# Fitting a nanobody to an APCDD1 domain-containing protein

An aspartate on a glycine-rich loop is the landmark of this site, a negative charge in a surface built largely from hydrophobic side chains and backbone. The target is an APCDD1 domain-containing protein from a Deltaproteobacteria bacterium, possibly just one domain of it, and the binder is a 113-residue nanobody. Nothing here has been measured: all structures and effects on binding are a model's predictions.

Target sequence: MNIRLAALIPFTFACGPKDAPVESAADSDAAPAALTGAELAGRWASGGCEAYDDGQGGKSYLTRDFTLTADTWTLDLGIFGDEACSYALFTVEITGPYTLGGLSQIVPGATEGDFAFGTIVWTAKDQGLADTFTGAGCGANAWEVDVPQDVSATGCIGVAHPIAECPTDHDVVALSNGQLFFGERITNMCEVDGRPKALGPFGLDPR

Starting nanobody: DVQLQASGGGSVQAGGSLRLSCVASQNLSKMLYLGWYRQVPGSQRERVALILLVFRNVAGSVEGRFTISRDNAKNSIYLQMNNLKPEDSAVYYCRARGTTDYWGQGTQVTVSS

Here is the predicted structure of the unmutated complex.
Amino acid sequence: MNIRLAALIPFTFACGPKDAPVESAADSDAAPAALTGAELAGRWASGGCEAYDDGQGGKSYLTRDFTLTADTWTLDLGIFGDEACSYALFTVEITGPYTLGGLSQIVPGATEGDFAFGTIVWTAKDQGLADTFTGAGCGANAWEVDVPQDVSATGCIGVAHPIAECPTDHDVVALSNGQLFFGERITNMCEVDGRPKALGPFGLDPR
Amino acid sequence: DVQLQASGGGSVQAGGSLRLSCVASQNLSKMLYLGWYRQVPGSQRERVALILLVFRNVAGSVEGRFTISRDNAKNSIYLQMNNLKPEDSAVYYCRARGTTDYWGQGTQVTVSS
Repeated sequence: MNIRLAALIPFTFACGPKDAPVESAADSDAAPAALTGAELAGRWASGGCEAYDDGQGGKSYLTRDFTLTADTWTLDLGIFGDEACSYALFTVEITGPYTLGGLSQIVPGATEGDFAFGTIVWTAKDQGLADTFTGAGCGANAWEVDVPQDVSATGCIGVAHPIAECPTDHDVVALSNGQLFFGERITNMCEVDGRPKALGPFGLDPR
Repeated sequence: DVQLQASGGGSVQAGGSLRLSCVASQNLSKMLYLGWYRQVPGSQRERVALILLVFRNVAGSVEGRFTISRDNAKNSIYLQMNNLKPEDSAVYYCRARGTTDYWGQGTQVTVSS
């Protein structure tokens, strides 16, 4: 089983306690049209430290910062060792084009989106991880803390796939209550039939 | 200050299975990575498997055969080794890293043809 970096969300099926809205397509408006790139253009970022639980004793702590144009995306992803998102382990920058399709037939109020991987760049923030990435043969060079490495061709440790093996992240997007939501990441989104069947647990705030 | 005790090694015929255990003297939930490494005499210690947060990875040479897991309630890390081959013979070391690296003393695995 390969875990994709773009997923970064553990495969836990169940949401935690009902303290965060998973989705709210409750729809004060009848908005039958799919979203457009113009509607998504802008910067969208996590409201705080996002914690994900894998149901197997592991937790992931991250922040997401998307910059969207009408047809391109950049994700700046922070991955942390603590629930306050204060001890950085590594960061990820992904850039590429995207296209929007029609309304999802499965996720109410969501628009299908295909987010292509153009480049994937990692920066180690922890010396132990830098050494691990070097030993794993990620990128082209020995790793140093704070020195970016392009992992597009190699992937890294099964967290990022080589772009040639997973060129596109098949997702859904929705705007709800002023926040941008992507799909939950529990299926193989490298494949069209792995497109999410629900929105993720955290919305992104406009910046 | 964290003590790691590795166990579960032994001799087994090719095709067999072993399960290695590594018990920590303190809670592992604060560790940034957990792993299993192996070493044959005259070679450098090599990574076999790791857990980084929610991510799990095994080396290509053992993919499909070895599985790493953790049990926080027991302060333990496990390596399930299936379909063992003679080239898997080595001393296996567990690792836990927070701000400092901690290593177990190793457990010998010997796979006979």

Numbering runs sequentially along each chain, without an antibody scheme. At the start, the binder's CDR2 loop meets the target's Asp54 loop, its N-terminal stretch and the region around Ile157. CDR1 lies against target Tyr87, Leu89 and a helix carrying Gly128 and Leu129, which CDR3 also reaches. Each step changes the running best, initially the starting design, and is compared with it.

## Step 1: N57D

N57D leaves the modelled interface about level. In CDR2, binder Asn57 rests against target Ile157 and hydrogen-bonds to its backbone. Aspartate, similar in shape, keeps the packing and bonds to the backbone of target Gly158 instead. This looks like an even exchange, and the starting design stays.

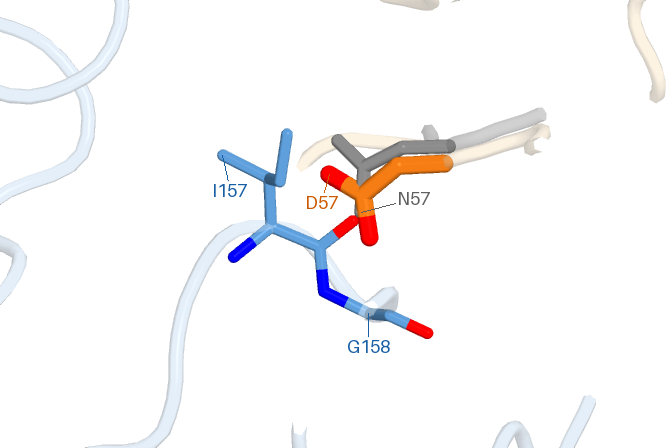
N57D beside target Ile157 and Gly158, with the old side chain gray, the new one orange and target residues blue. The close-ups each come from a single predicted structure, whose polar contacts are dashed; the text goes by what most predictions agree on, which may be fewer bonds.

## Step 2: V54S

The predicted effect of V54S is neutral. Binder Val54, in CDR2, nestles among target Pro10, Asp54, Gly58, Lys59 and Ser60. Serine gives up Pro10 and Lys59, but its hydroxyl can pair with a polar neighbour, and a hydrogen bond to Ser60 appears. That bond may offset the lost packing. The change is not kept.

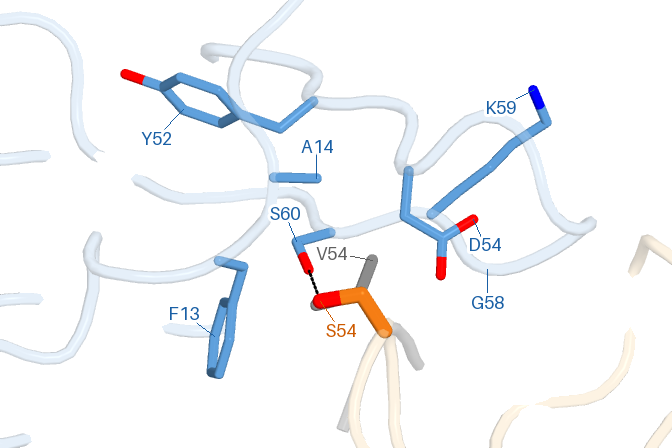
V54S among target residues including Asp54, Gly58, Lys59 and Ser60.

## Step 3: L53F/F55L

L53F/F55L underperforms in silico by a wide margin. These CDR2 side chains start on hydrophobic partners, Leu53 on target Leu89, and Phe55 on target Leu8 and Val159. With the two exchanged, the model cannot place the binder reliably, so there are no new contacts to interpret and neither change can be singled out. Both are dropped.

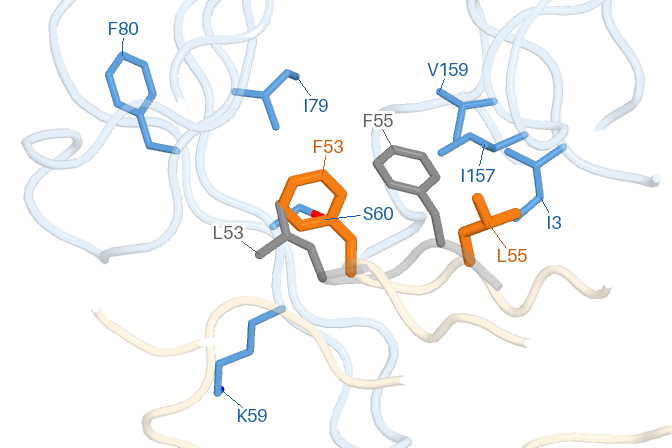
L53F/F55L with nearby target residues including Lys59, Ser60, Phe80 and Val159.

## Step 4: F55L

F55L alone brings a predicted loss. Leucine keeps target Val159 but touches Leu5 in place of Leu8, and it probably covers this hydrophobic patch less well than a broad aromatic ring. The loss is milder than in step 3, suggesting that L53F adds harm of its own there. Binder Phe55 stays.

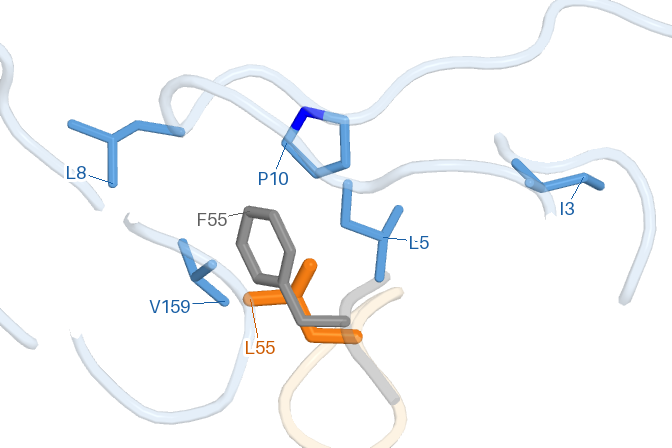
F55L near target Leu5, Leu8, Pro10 and Val159.

## Step 5: R97Y

With R97Y, the modelled interface improves. In CDR3, binder Arg97 touches only target Gly128. Tyrosine lies against both Asp126 and Gly128, hydrogen-bonding to Asp126 and to the Gly128 backbone. A ring can lie close to glycine, which has no side chain in the way, and this may help.

Other contacts shift too. Binder Tyr33 leaves target Gly128 and gains Thr132, binder Leu50 and Arg56 pick up target Ile157 and Gln56 respectively, and binder Leu32 loses target Tyr87. The gain may therefore not be purely local. This design becomes the running best.

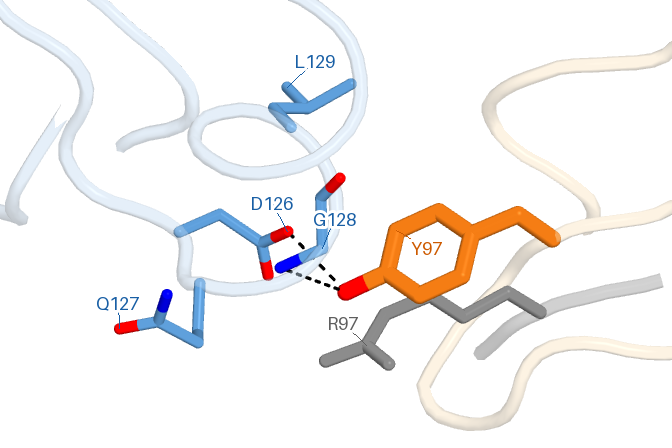
R97Y beside target Asp126, Gln127, Gly128 and Leu129.

## Step 6: L52F

L52F produces a large predicted loss. In the running best, Leu52 of CDR2 sits against target Phe90. Phenylalanine keeps that partner and adds target Leu129 and Ile157, so the contacts alone do not explain the result. One possibility is that the rigid ring crowds a space suited to leucine, which is retained.

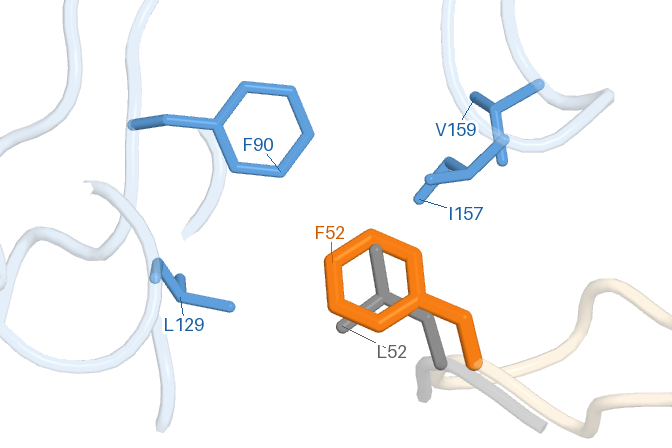
L52F among target Phe90, Leu129, Ile157 and Val159.

## Step 7: L32H

L32H outperforms the running best in silico. Binder Leu32, in CDR1, now touches only target Leu89, whereas histidine also reaches Gly81 and Tyr87. Its flat, partly polar ring plausibly suits a patch that combines a glycine with an aromatic side chain. His32 is carried forward alongside Tyr97.

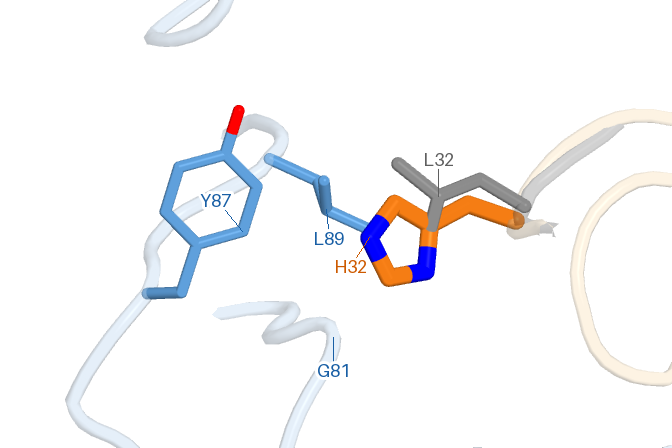
L32H against target Gly81, Tyr87 and Leu89.

## Step 8: V58Y

The predicted effect of V58Y is negative. Binder Val58, in CDR2, only grazes target Asn2, and tyrosine finds no lasting partner. Meanwhile binder Leu50, Val54 and Phe55 lose target Ile157, Pro10 and Leu8, respectively. The added bulk may unsettle the loop while offering nothing in return, and the change is discarded.

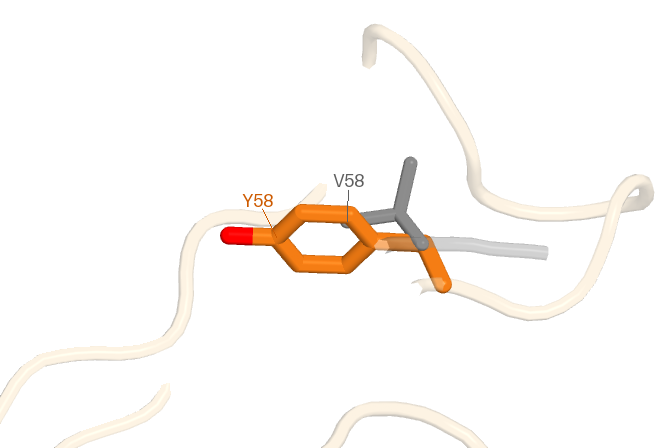
V58Y, with no target residue close enough to be drawn.

## Step 9: L52P

The modelled interface deteriorates sharply with L52P. Binder Leu52 contacts target Phe90, but the proline variant yields no trustworthy arrangement of the complex. Proline restricts the backbone and removes its amide hydrogen, so it may distort CDR2 as well as shorten the side chain. Leu52 remains.

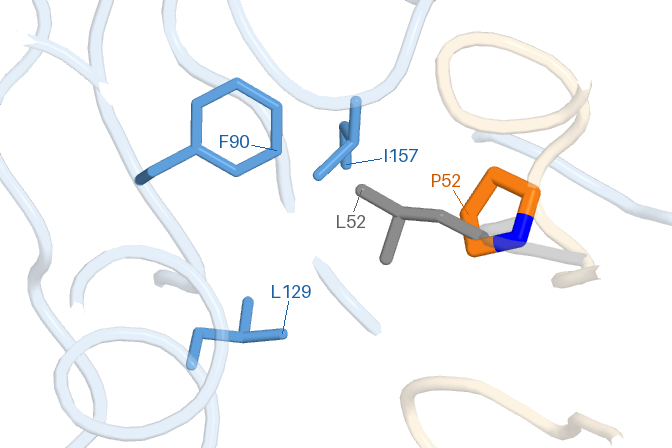
L52P laid onto the earlier design's pose, near target Phe90, Leu129 and Ile157.

## Step 10: R56E

For R56E, the predicted effect is strongly negative. Binder Arg56, in CDR2, forms a salt bridge with target Asp54 and hydrogen-bonds to the backbone of target Gln56. Glutamate holds no stable contact, probably because its negative charge is repelled by the aspartate.

The disruption spreads: binder Val54 and Phe55 lose target Pro10 and Leu8, and framework Arg70 loses its bond to the target Gly57 backbone. A new contact between binder Leu52 and target Ile157 does not compensate, and Arg56 is kept.

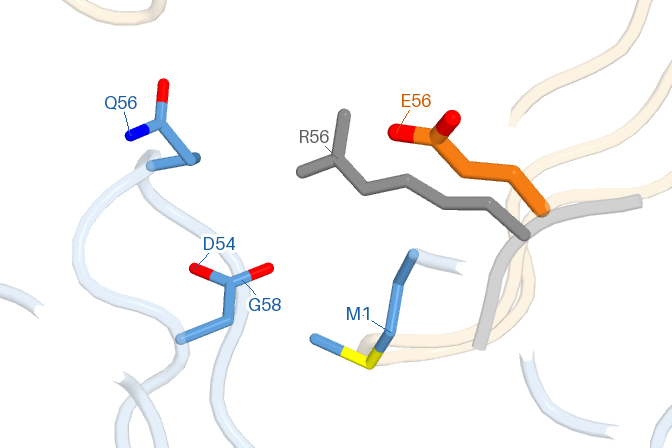
R56E near target Asp54, Gln56 and Gly58.

## Step 11: L50H

L50H performs about as well as the running best in silico. Leucine and histidine at this CDR2 position both touch target Ile157, although binder Val54 loses target Pro10 in the variant. The position appears to tolerate a more polar side chain without benefiting, so Leu50 stays.

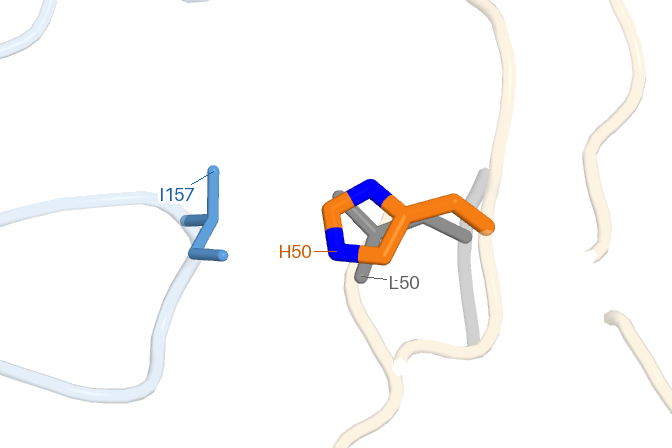
L50H beside target Ile157.

## Step 12: V54L/F55I

V54L/F55I gives a large predicted loss. Binder Leu54 keeps valine's packing partners but loses the backbone hydrogen bond to target Ser60. Binder Ile55 holds target Val159 and finds Ile3, while giving up the ring's contacts with Leu5, Leu8 and Pro10.

Binder Arg56 and Arg70 also lose their bonds to the target backbone, and Asn57 stops packing against target Ile157. Removing the ring may contribute, as in step 4, but the two changes cannot be separated. Neither is kept.

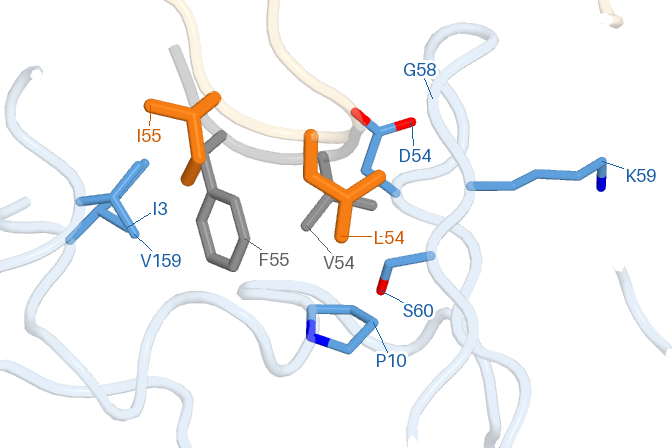
V54L/F55I among target residues including Pro10, Asp54, Ser60 and Val159.

## Step 13: L53N

With L53N, the modelled interface deteriorates. Binder Leu53 spans target Ser60 and Leu89, while asparagine touches Lys59 and Ser60 and lets go of Leu89. The likely cost is a hydrophobic contact surrendered with no hydrogen bond to replace it. The running best keeps Leu53.

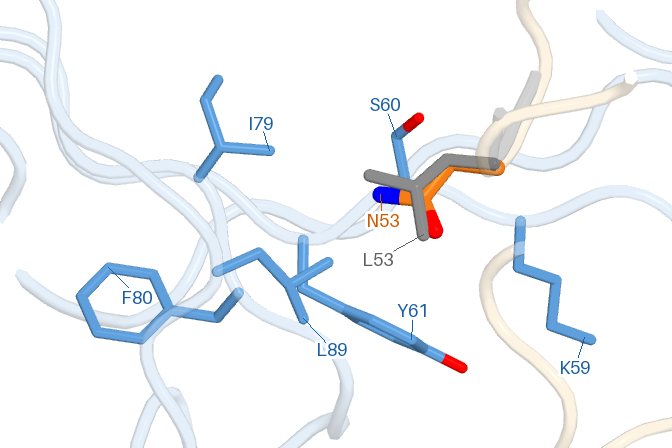
L53N near target residues including Lys59, Ser60 and Leu89.

## Step 14: Y33F/L52P

Y33F/L52P underperforms heavily in silico. Beforehand, Tyr33 of CDR1 touches target Thr132 and binder Leu52 touches target Phe90; afterwards, the model finds no dependable placement for the binder. L52P alone does the same in step 9, so little can be learned about removing the Tyr33 hydroxyl. Both changes are dropped.

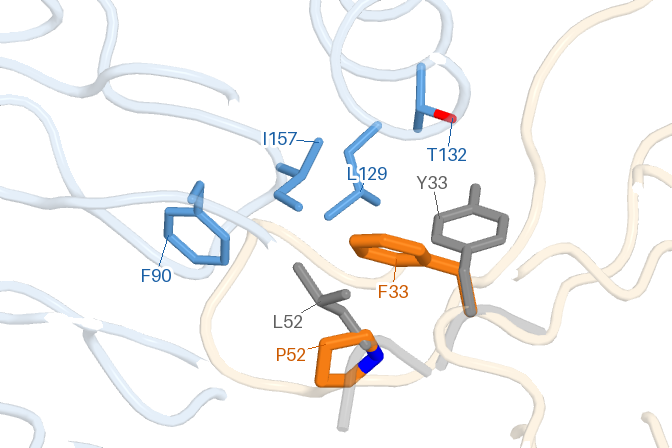
Y33F/L52P laid onto the earlier design's pose, near target Phe90, Leu129, Thr132 and Ile157.

## Step 15: Y97R

Y97R, which reverses step 5, brings no clear predicted gain or loss. Binder Arg97 lacks tyrosine's bond to the target Gly128 backbone, but it still touches Gly128 and now forms a salt bridge with target Asp126. That bridge is absent from the starting design, which may explain why arginine matches tyrosine here but not earlier. Tyr97 stays.

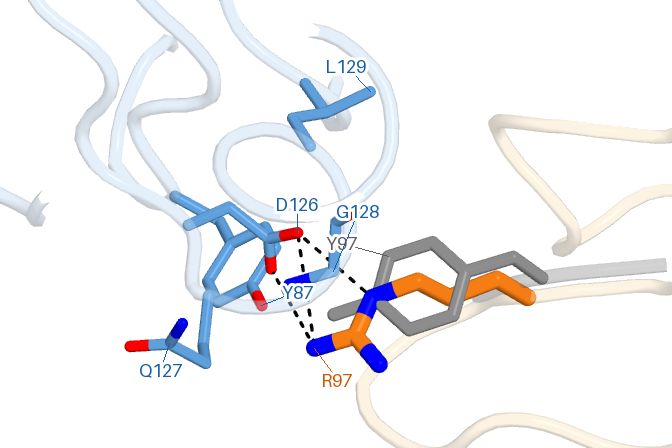
Y97R near target residues including Asp126, Gly128 and Leu129.

## Step 16: Y33I/V54S

The predicted effect of Y33I/V54S is positive. Binder Ile33 keeps tyrosine's contact with target Thr132 and adds Leu129, a good partner for a branched hydrophobic side chain. Binder Ser54 loses target Pro10 but retains the backbone hydrogen bond to Ser60 and adds another bond to that residue.

V54S alone is neutral in step 2, which hints at a role for Ile33. However, that comparison uses a different background, and Y33I is never tried alone, so the credit belongs to the pair. Both enter the running best.

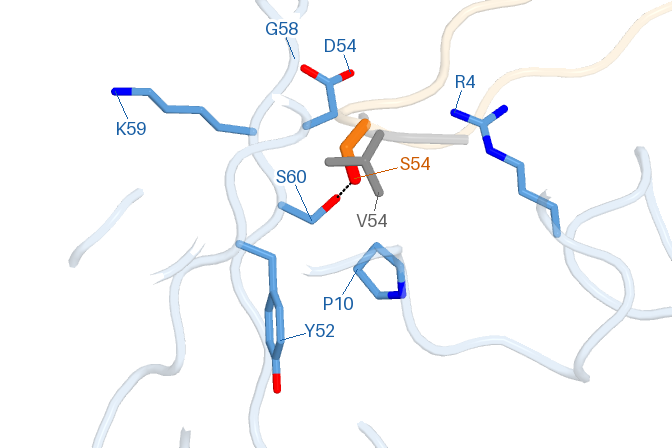
The V54S change of this pair, among target residues including Asp54, Gly58, Lys59 and Ser60.

## Step 17: N57G

N57G makes little difference in silico. Binder Asn57 packs with target Ile157 and bonds to its backbone, whereas glycine only brushes Ile157 and Gly158. Binder Leu52 gains target Ile157 and Phe55 gains target Leu5, perhaps making up the difference. As in step 1, asparagine seems replaceable, though it is retained.

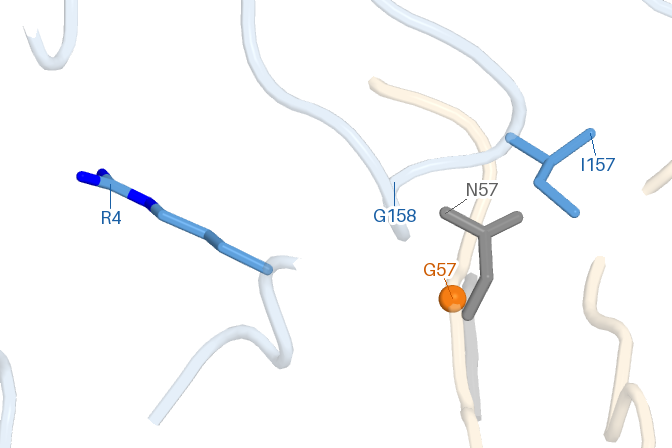
N57G near target Arg4, Ile157 and Gly158.

## What this target wants from a binder

The best design is the one from step 16, carrying L32H/Y33I/V54S/R97Y. It is predicted to be far better than the start, and its interface is modelled with confidence.

Final nanobody: DVQLQASGGGSVQAGGSLRLSCVASQNLSKMHILGWYRQVPGSQRERVALILLSFRNVAGSVEGRFTISRDNAKNSIYLQMNNLKPEDSAVYYCRAYGTTDYWGQGTQVTVSS

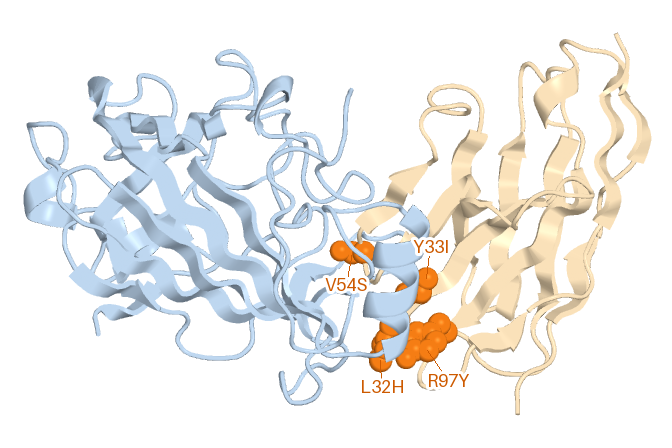
The final complex, with the target pale blue, the binder pale orange and side chains that differ from the start as orange spheres.

The predictions favor keeping the core of CDR2: Leu52 against target Phe90 and Leu129, Leu53 against target Leu89, aromatic Phe55 against target Leu8 and Val159, and positively charged Arg56 opposite target Asp54. Binder position 54 accepts a small side chain, valine or serine, beside target Ser60. In the final model, framework Arg70 and Asn72 also bond to the target Gly57 backbone, and Arg95 of CDR3 bonds to target Thr132, though none of these is varied.

Around that core, the predictions favor histidine at binder position 32, facing target Gly81, Tyr87 and Leu89, and isoleucine at 33, together with Ser54, for contact with target Leu129 and Thr132. Binder position 97 does best when it engages target Asp126, through tyrosine or, in the later background, arginine. Positions 50 and 57 tolerate the substitutions tried.

The predictions weigh against a negative charge at binder position 56, phenylalanine or proline at 52, polar asparagine at 53, loss of the ring at 55 and bulky tyrosine at 58.